# Editing a helical minibinder against a VOC family protein

How can a small helical protein cover greasy side chains while also satisfying the charges and backbone groups among them? That was the problem posed by this site on a VOC family protein from an Actinomycetes bacterium, where helices, strands and loops meet. All structures and binding effects described here came from a model and are not experimental results.

Target sequence: MSDDFMPLDGWDHLELWVGNAKQSAYFYEHALGFTRAAYAGPETGVRDRASYVLEQGEIRLLVTSGVRSDSEIARFAALHGDAARDVALQVPDAGAAYREAVGRGATSVAEPRWLEDEHGRVELATIATYGEVVHTFVNRSDYSGPYLRGTYRSRRTVTSAPASGSLRSTTSSATSSSAA

Starting binder, 73 residues: MKMTPEEVLKEFEKRIEDSDDTPEEIYKKMKEYLKEVRKEQGFNREFLKEAMLILLANFHKIVNSNEERRKGR

This is the structural model for those sequences.
Amino acid sequence: MSDDFMPLDGWDHLELWVGNAKQSAYFYEHALGFTRAAYAGPETGVRDRASYVLEQGEIRLLVTSGVRSDSEIARFAALHGDAARDVALQVPDAGAAYREAVGRGATSVAEPRWLEDEHGRVELATIATYGEVVHTFVNRSDYSGPYLRGTYRSRRTVTSAPASGSLRSTTSSATSSSAA
Amino acid sequence: MKMTPEEVLKEFEKRIEDSDDTPEEIYKKMKEYLKEVRKEQGFNREFLKEAMLILLANFHKIVNSNEERRKGR
């Protein structure tokens, strides 16, 4: 029996890489009833991507697009269409989960690191196995903010956005390549 | 009988295979189907969360497949 090092019922969030994150966020918010909880992008100092955090009940969804046409994110979306990129898993110790996964043959995509803001800290690490989807391990046990990756709600986007906030920092999965 | 999240996905895909649903209708049917699964398998919040996330992870594939069928007639 192969032990699953992480139970699937512990999903933290799902990140989609899409052609136009603003348009996708609008669709999820207004057609599917998600709440826009946060944003990170050029307006908040993140120069390579735009990422919207959307929530409905316990579901947390991120939609992310590249700013430049030659970005990894834009190429992924051009190749696959709008598609799942990161199935993020909530874990008590992201460093330990990462080391175990890599020790069992997973490919390192992003090494363990802590992100911190006024709401606490989050530990993140990202691996790839087979396929195009990556997994980010998320330890948010010391984090009381509304968002993943040390971002915080600071202001609305300047475009007719509803009463949702903005993310301040880049998500960790934003630096990952789409390795299979 | 106890379904896995992957079995929920496959059964859902089968249920909407021949439909002309819009993306909004597909999403509504996803939520309704999960209520049905909850009723039949009993209350399990973590399973329903996992099942919803796997359906959402495949949502664009499902919508695109239906749109291609509608355009191809």

At the start, the binder's second helix lay against target Phe27, Ala31, Leu32, Phe34 and Gln56. Its third helix ran from target Glu58 past Trp11, Ile59 and Leu14 to Tyr28 and Asp82. Every edit below refers to the binder, and each step was compared with the running best.

## Step 1: Y27M

Y27M was predicted to be damaging. Binder Tyr27, in the second helix, had packed against target Leu32, Phe34 and Gln56 and hydrogen-bonded to Gln56. Methionine touched target Phe27 and Leu32 instead, and the pose shifted. The ring and hydroxyl probably helped fix the binder's position, so tyrosine stayed.

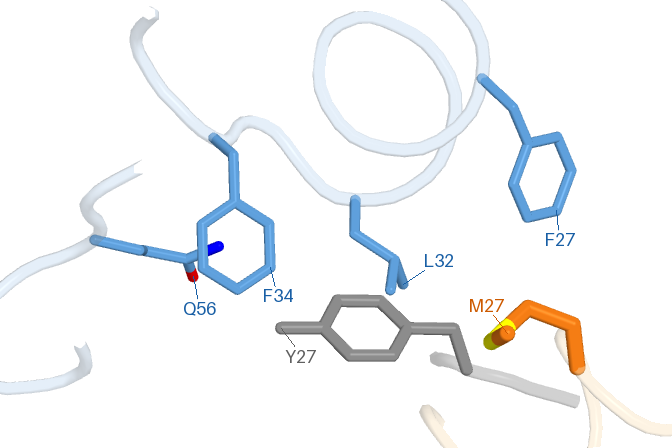
Y27M near target Phe27, Leu32, Phe34 and Gln56, with the old side chain gray, the new one orange and target residues blue. Only one of the repeated predictions is pictured each time, with dashes for its possible hydrogen bonds; the text goes by what most predictions agree on, which may be fewer bonds.

## Step 2: E46K

The model found E46K advantageous. In the third helix, Glu46 had only grazed target Asp9, whereas lysine packed against it. Replacing a negative charge with a positive one beside this acid plausibly relieved repulsion. This design became the running best.

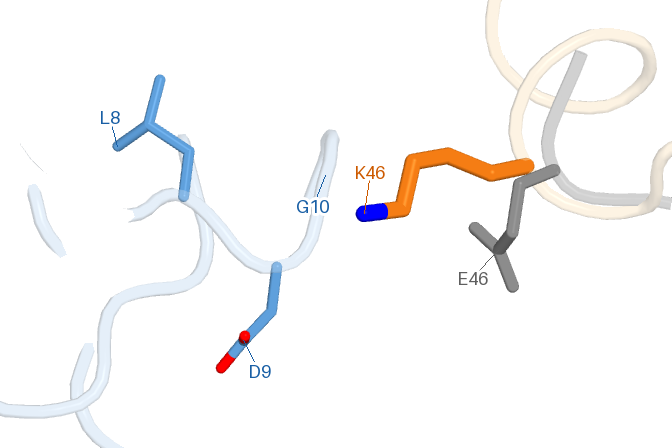
E46K beside target Leu8, Asp9 and Gly10.

## Step 3: E24V+K31F+K46G

With E24V+K31F+K46G, the binder was far less likely to bind, by the model. No reliable pose emerged. Previously, Glu24 had rested on target Ala31, Lys31 had brushed Gln56, and Lys46 had met Asp9. Glycine removed that last side chain and may have loosened the helix, but the edits could not be judged separately.

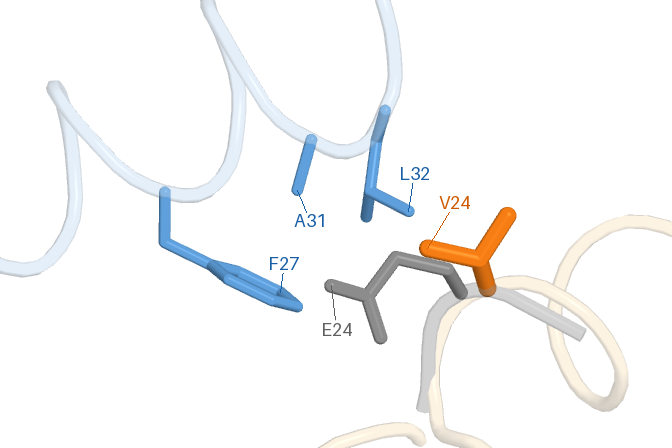
E24V near target Phe27, Ala31 and Leu32.

## Step 4: E24W+I54W+L56Y

E24W+I54W+L56Y gave a much poorer predicted binder, which the model could not place confidently. Glu24 had contacted target Ala31, Ile54 had skimmed Trp11, and Leu56 had sat loosely by Leu14, Tyr28, Phe34 and Ile59. Three large aromatic side chains together may have crowded the interface.

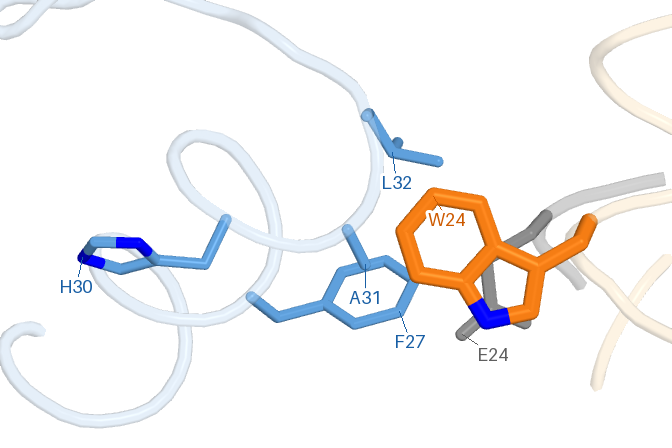
E24W, laid onto the earlier design's pose, near target Phe27, His30, Ala31 and Leu32.

## Step 5: Y27F+L53F+H60Y

Y27F+L53F+H60Y was predicted to be severely deleterious, and its pose was uncertain. Phe27 lacked the hydroxyl that had bonded to target Gln56. Larger rings also replaced Leu53, which had packed on target Trp11 and Ile59, and His60, which had bonded to Tyr28 and touched Asp82. Lost hydrogen bonding or added bulk could have been responsible.

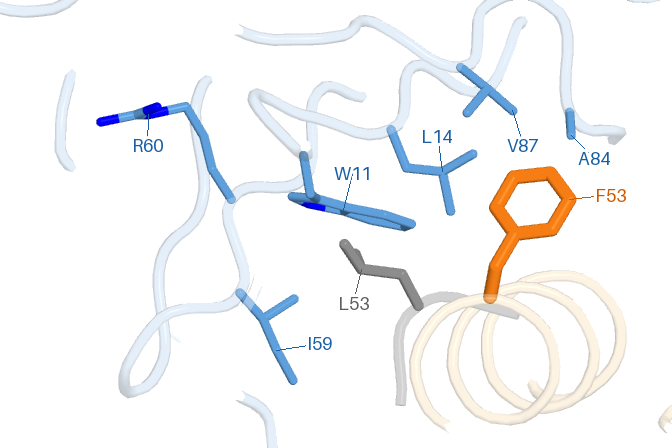
L53F among target Trp11, Leu14, Ile59, Arg60, Ala84 and Val87.

## Step 6: K31R+L53Y+H60Q

K31R+L53Y+H60Q was predicted to be beneficial. Arg31 formed a hydrogen bond to target Gln56, which lysine had scarcely reached. Tyr53 kept leucine's packing on target Trp11 and Ile59, added His13 and Leu14, and hydrogen-bonded to the backbone of Asp12 and Arg60. Tyrosine seemed suited to this spot because it could both cover nonpolar side chains and pair with strand backbone.

Gln60 stayed against target Asp82 but lost the bond to Tyr28. Elsewhere, binder Leu56 settled onto target Leu14, Phe34 and Leu61, while binder Glu50 and Phe59 eased away from Trp11 and Phe27, respectively. The gain belonged to the combination, and all three edits entered the running best.

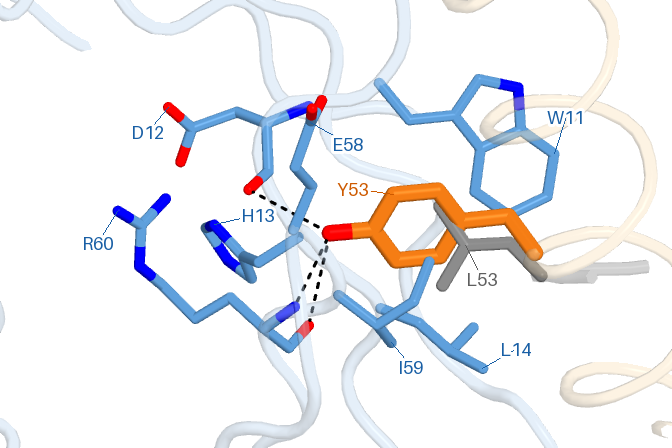
L53Y among target Trp11, Asp12, His13, Leu14, Glu58, Ile59 and Arg60.

## Step 7: I54V

I54V was predicted to be tolerated. Valine packed on target Trp11 as isoleucine had, suggesting that the extra carbon mattered little. With nothing gained, Ile54 remained.

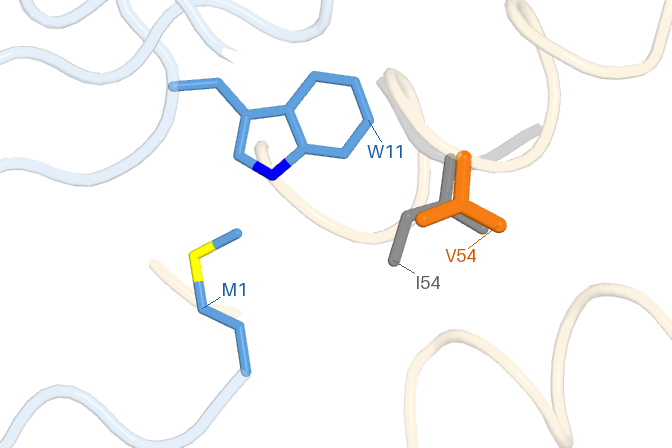
I54V near target Met1 and Trp11.

## Step 8: G72K

The prediction for G72K was neutral. At the far end of the third helix, neither residue made lasting contact with the target. Binder Gln60 lost its packing on target Asp82 without evident cost, and the edit was not kept.

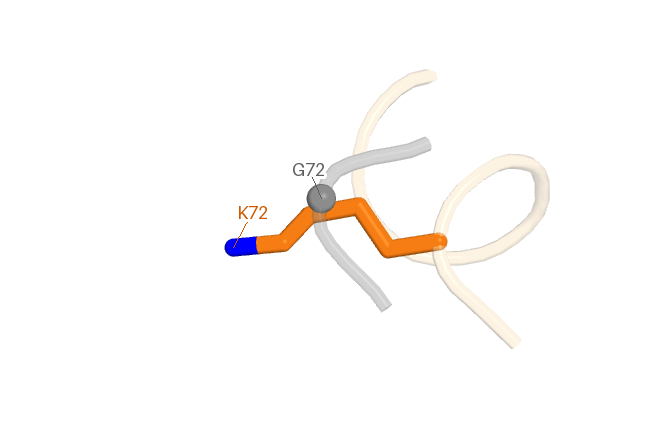
G72K, with no target residue close enough to be drawn.

## Step 9: R45A

R45A made the design a poorer predicted binder. Arg45, early in the third helix, had packed against target Glu58 and formed a salt bridge with it. Alanine had neither the reach nor the charge to do so, which likely explained the loss. Arginine was retained.

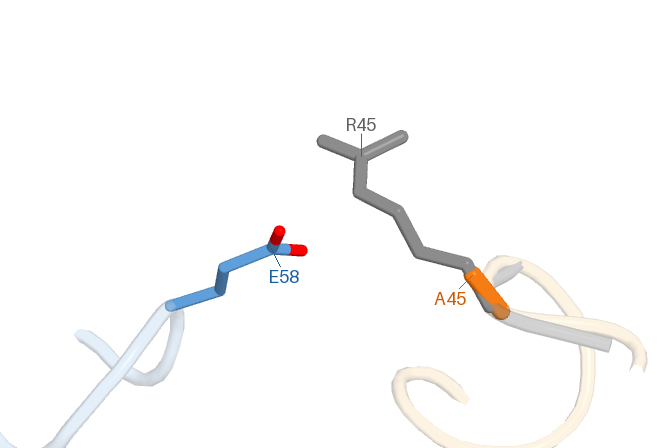
R45A opposite target Glu58.

## Step 10: K46R

After K46R, the design was about as likely to bind, by the model. In the running best, Lys46 hydrogen-bonded to the backbone of target Leu8, which arginine only brushed. Positive charge near this acidic loop may therefore have mattered more than that bond. Lysine stayed.

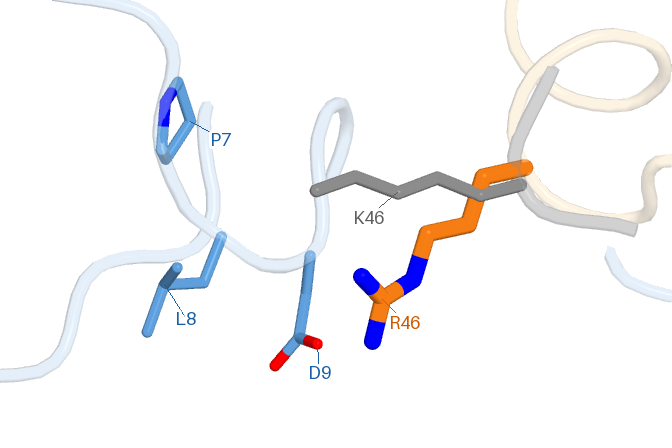
K46R beside target Pro7, Leu8 and Asp9.

## Step 11: K49H

K49H was predicted to be deleterious. Lys49 had hydrogen-bonded to the backbone of target Trp11 and packed on Glu58. Histidine instead met target His135, in a different pose. Shorter and mostly uncharged, it probably could not replace lysine as an anchor, and the edit was dropped.

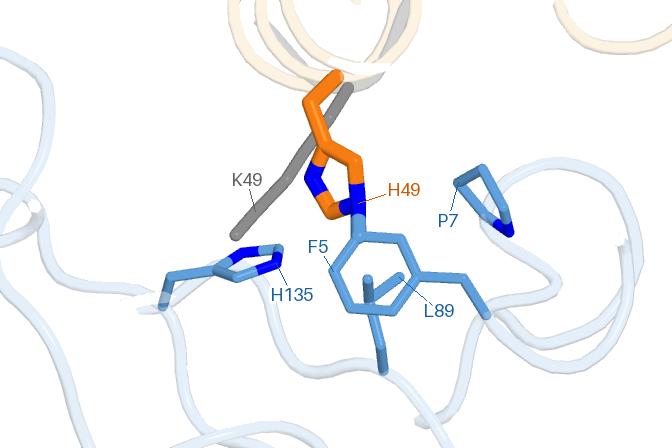
K49H, with the old binder laid onto the new pose, near target Phe5, Pro7, Leu89 and His135.

## Step 12: R31K

Reverting with R31K was predicted to be neutral. The hydrogen bond to target Gln56 gave way to a glancing contact, so that bond appeared dispensable. This suggested that the gain in step 6 came mainly from the other edits. The running best kept Arg31.

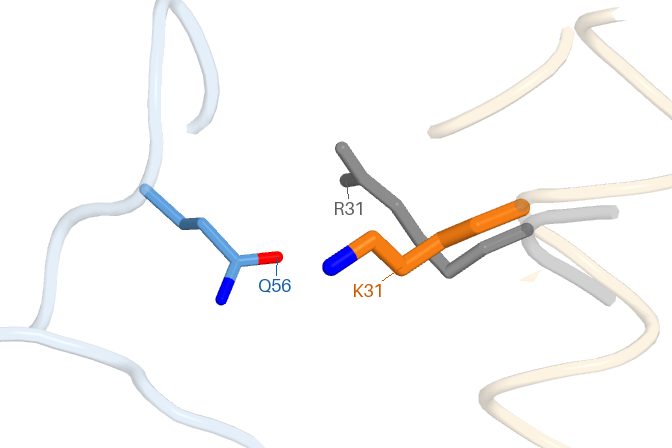
R31K beside target Gln56.

## Step 13: K46S+E50Q+F59E

K46S+E50Q+F59E was predicted to be highly damaging. Ser46 touched target Asp9 but lost the bond to Leu8. Gln50, replacing a glutamate that had grazed target Trp11, took up that backbone bond and packed on Leu8 and Asp9. Glu59 barely reached target Tyr28 and Leu32, whereas phenylalanine had packed on Leu32.

Binder Tyr27, Ile54 and Leu56 also lost some packing. Removing the positive charge at 46 and putting an acid beside a hydrophobic patch were both plausible causes.

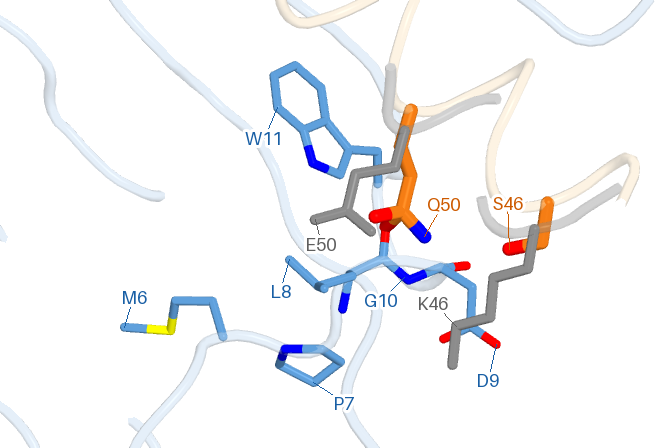
E50Q and K46S along the target stretch from Met6 to Trp11.

## Step 14: E11D+I54V+N64D

E11D+I54V+N64D was tolerated in the prediction but brought no gain, and was not kept. Binder positions 11, in the first helix, and 64, in the third, stayed clear of the target before and after. Val54 again preserved the packing on target Trp11.

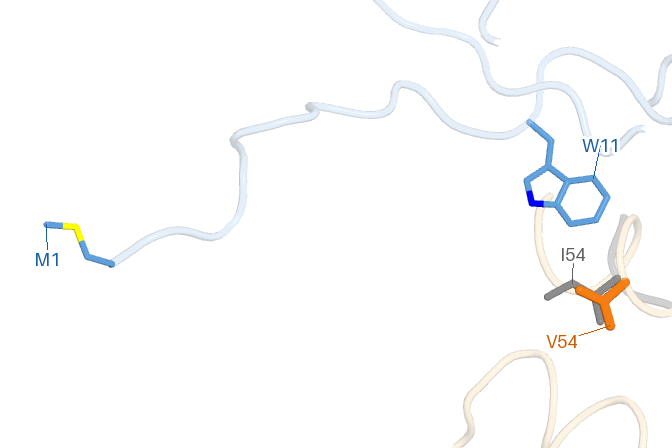
I54V near target Met1 and Trp11.

## Step 15: R31I+E50R+A57L

R31I+E50R+A57L left the design less likely to bind, by the model. Ile31 lost the bond to target Gln56, and Arg50 lost the light touch on Trp11. Leu57 extended alanine's contact with target Leu14 to Trp11 and Val87, but binder Tyr27, Ile54 and Leu56 each gave up packing. The larger residue may have propped the helix away, though it was not tested alone.

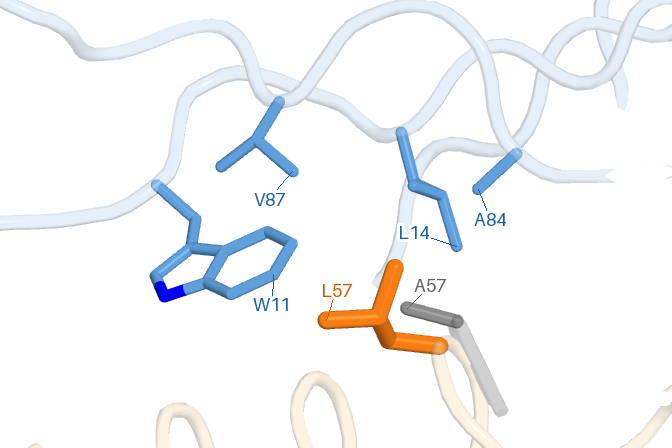
A57L among target Trp11, Leu14, Ala84 and Val87.

## Step 16: E50I+L56S+A57R

E50I+L56S+A57R produced a far poorer predicted binder with no dependable pose. Glu50 had been marginal to the interface, but Leu56 had packed on target Leu14, Phe34 and Leu61, and Ala57 on Leu14. Serine and arginine together probably suited this greasy patch badly, one being small and polar, the other long and charged.

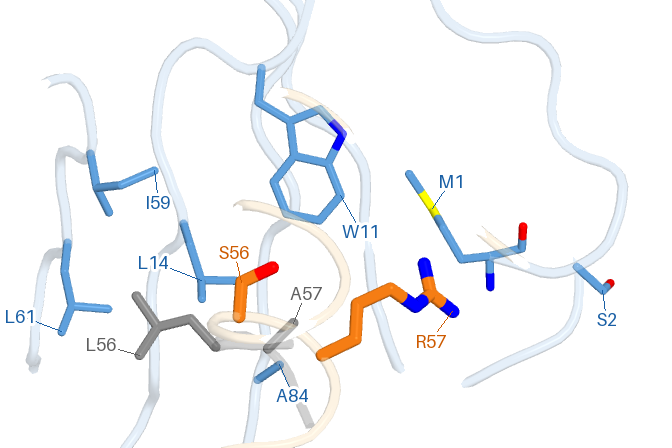
L56S and A57R, laid onto the earlier design's pose, near target Trp11, Leu14, Ile59, Leu61 and Ala84.

## Step 17: R31K+E50N+Y53L

R31K+E50N+Y53L was predicted to be strongly deleterious. Lys31 again only brushed target Gln56, and Asn50 grazed Trp11 as glutamate had. Leu53 retained packing only on target Trp11, losing tyrosine's other contacts and backbone bonds, while binder Arg45 lost its packing on Glu58. Since R31K alone had been neutral, Y53L was the likeliest cause, although E50N could not be excluded.

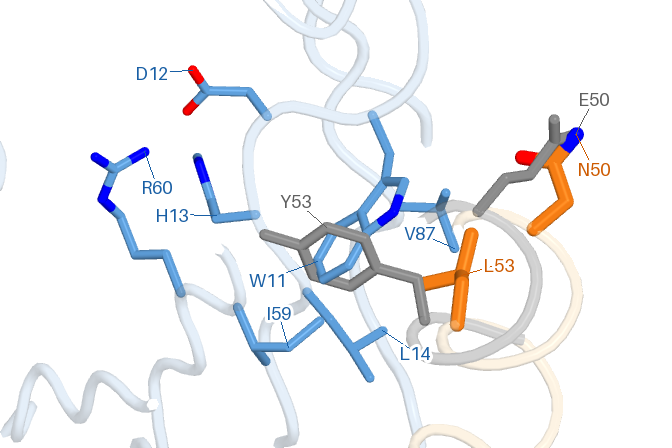
Y53L and E50N near target Trp11, Asp12, His13, Leu14, Ile59 and Arg60.

## The resulting design

The overall best came from step 6 and carried K31R+E46K+L53Y+H60Q. It was a far better predicted binder than the start, with a confidently modelled interface.

Final sequence: MKMTPEEVLKEFEKRIEDSDDTPEEIYKKMREYLKEVRKEQGFNRKFLKEAMYILLANFQKIVNSNEERRKGR

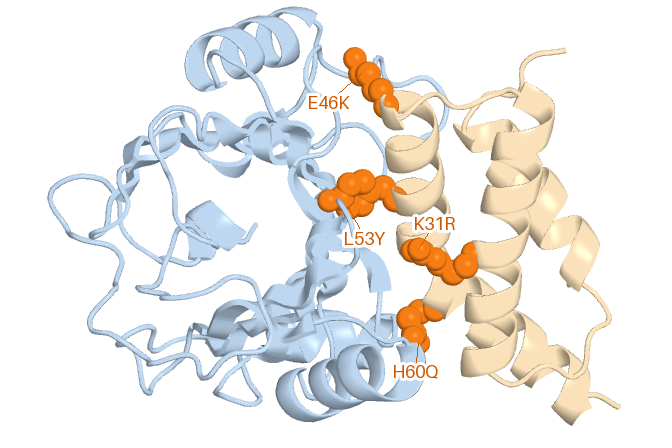
The whole final complex, with the target pale blue, the binder pale orange and side chains that differ from the start as orange spheres.

## What this target wants

The predictions favored tyrosines that both pack and hydrogen-bond: binder Tyr27 against target Leu32, Phe34 and Gln56, and, on evidence from combined edits, Tyr53 between target Trp11 and Ile59, reaching the strand backbone. They also favored long, positive side chains near the target's acidic loops: Arg45 for Glu58, Lys49 for the Trp11 backbone, and lysine or arginine at 46 near Asp9.

Binder Met52, Leu56, Ala57 and Phe59 supplied nonpolar packing, though none was edited alone. Position 54 accepted isoleucine or valine, and position 31 arginine or lysine, while edits away from the interface changed little.

The predictions argued against an acid at 46, shortening Arg45 or Lys49, and replacing Tyr27 with methionine. More tentatively, they disfavored adding several bulky rings at once or placing polar and charged residues against target Leu14 and Leu32.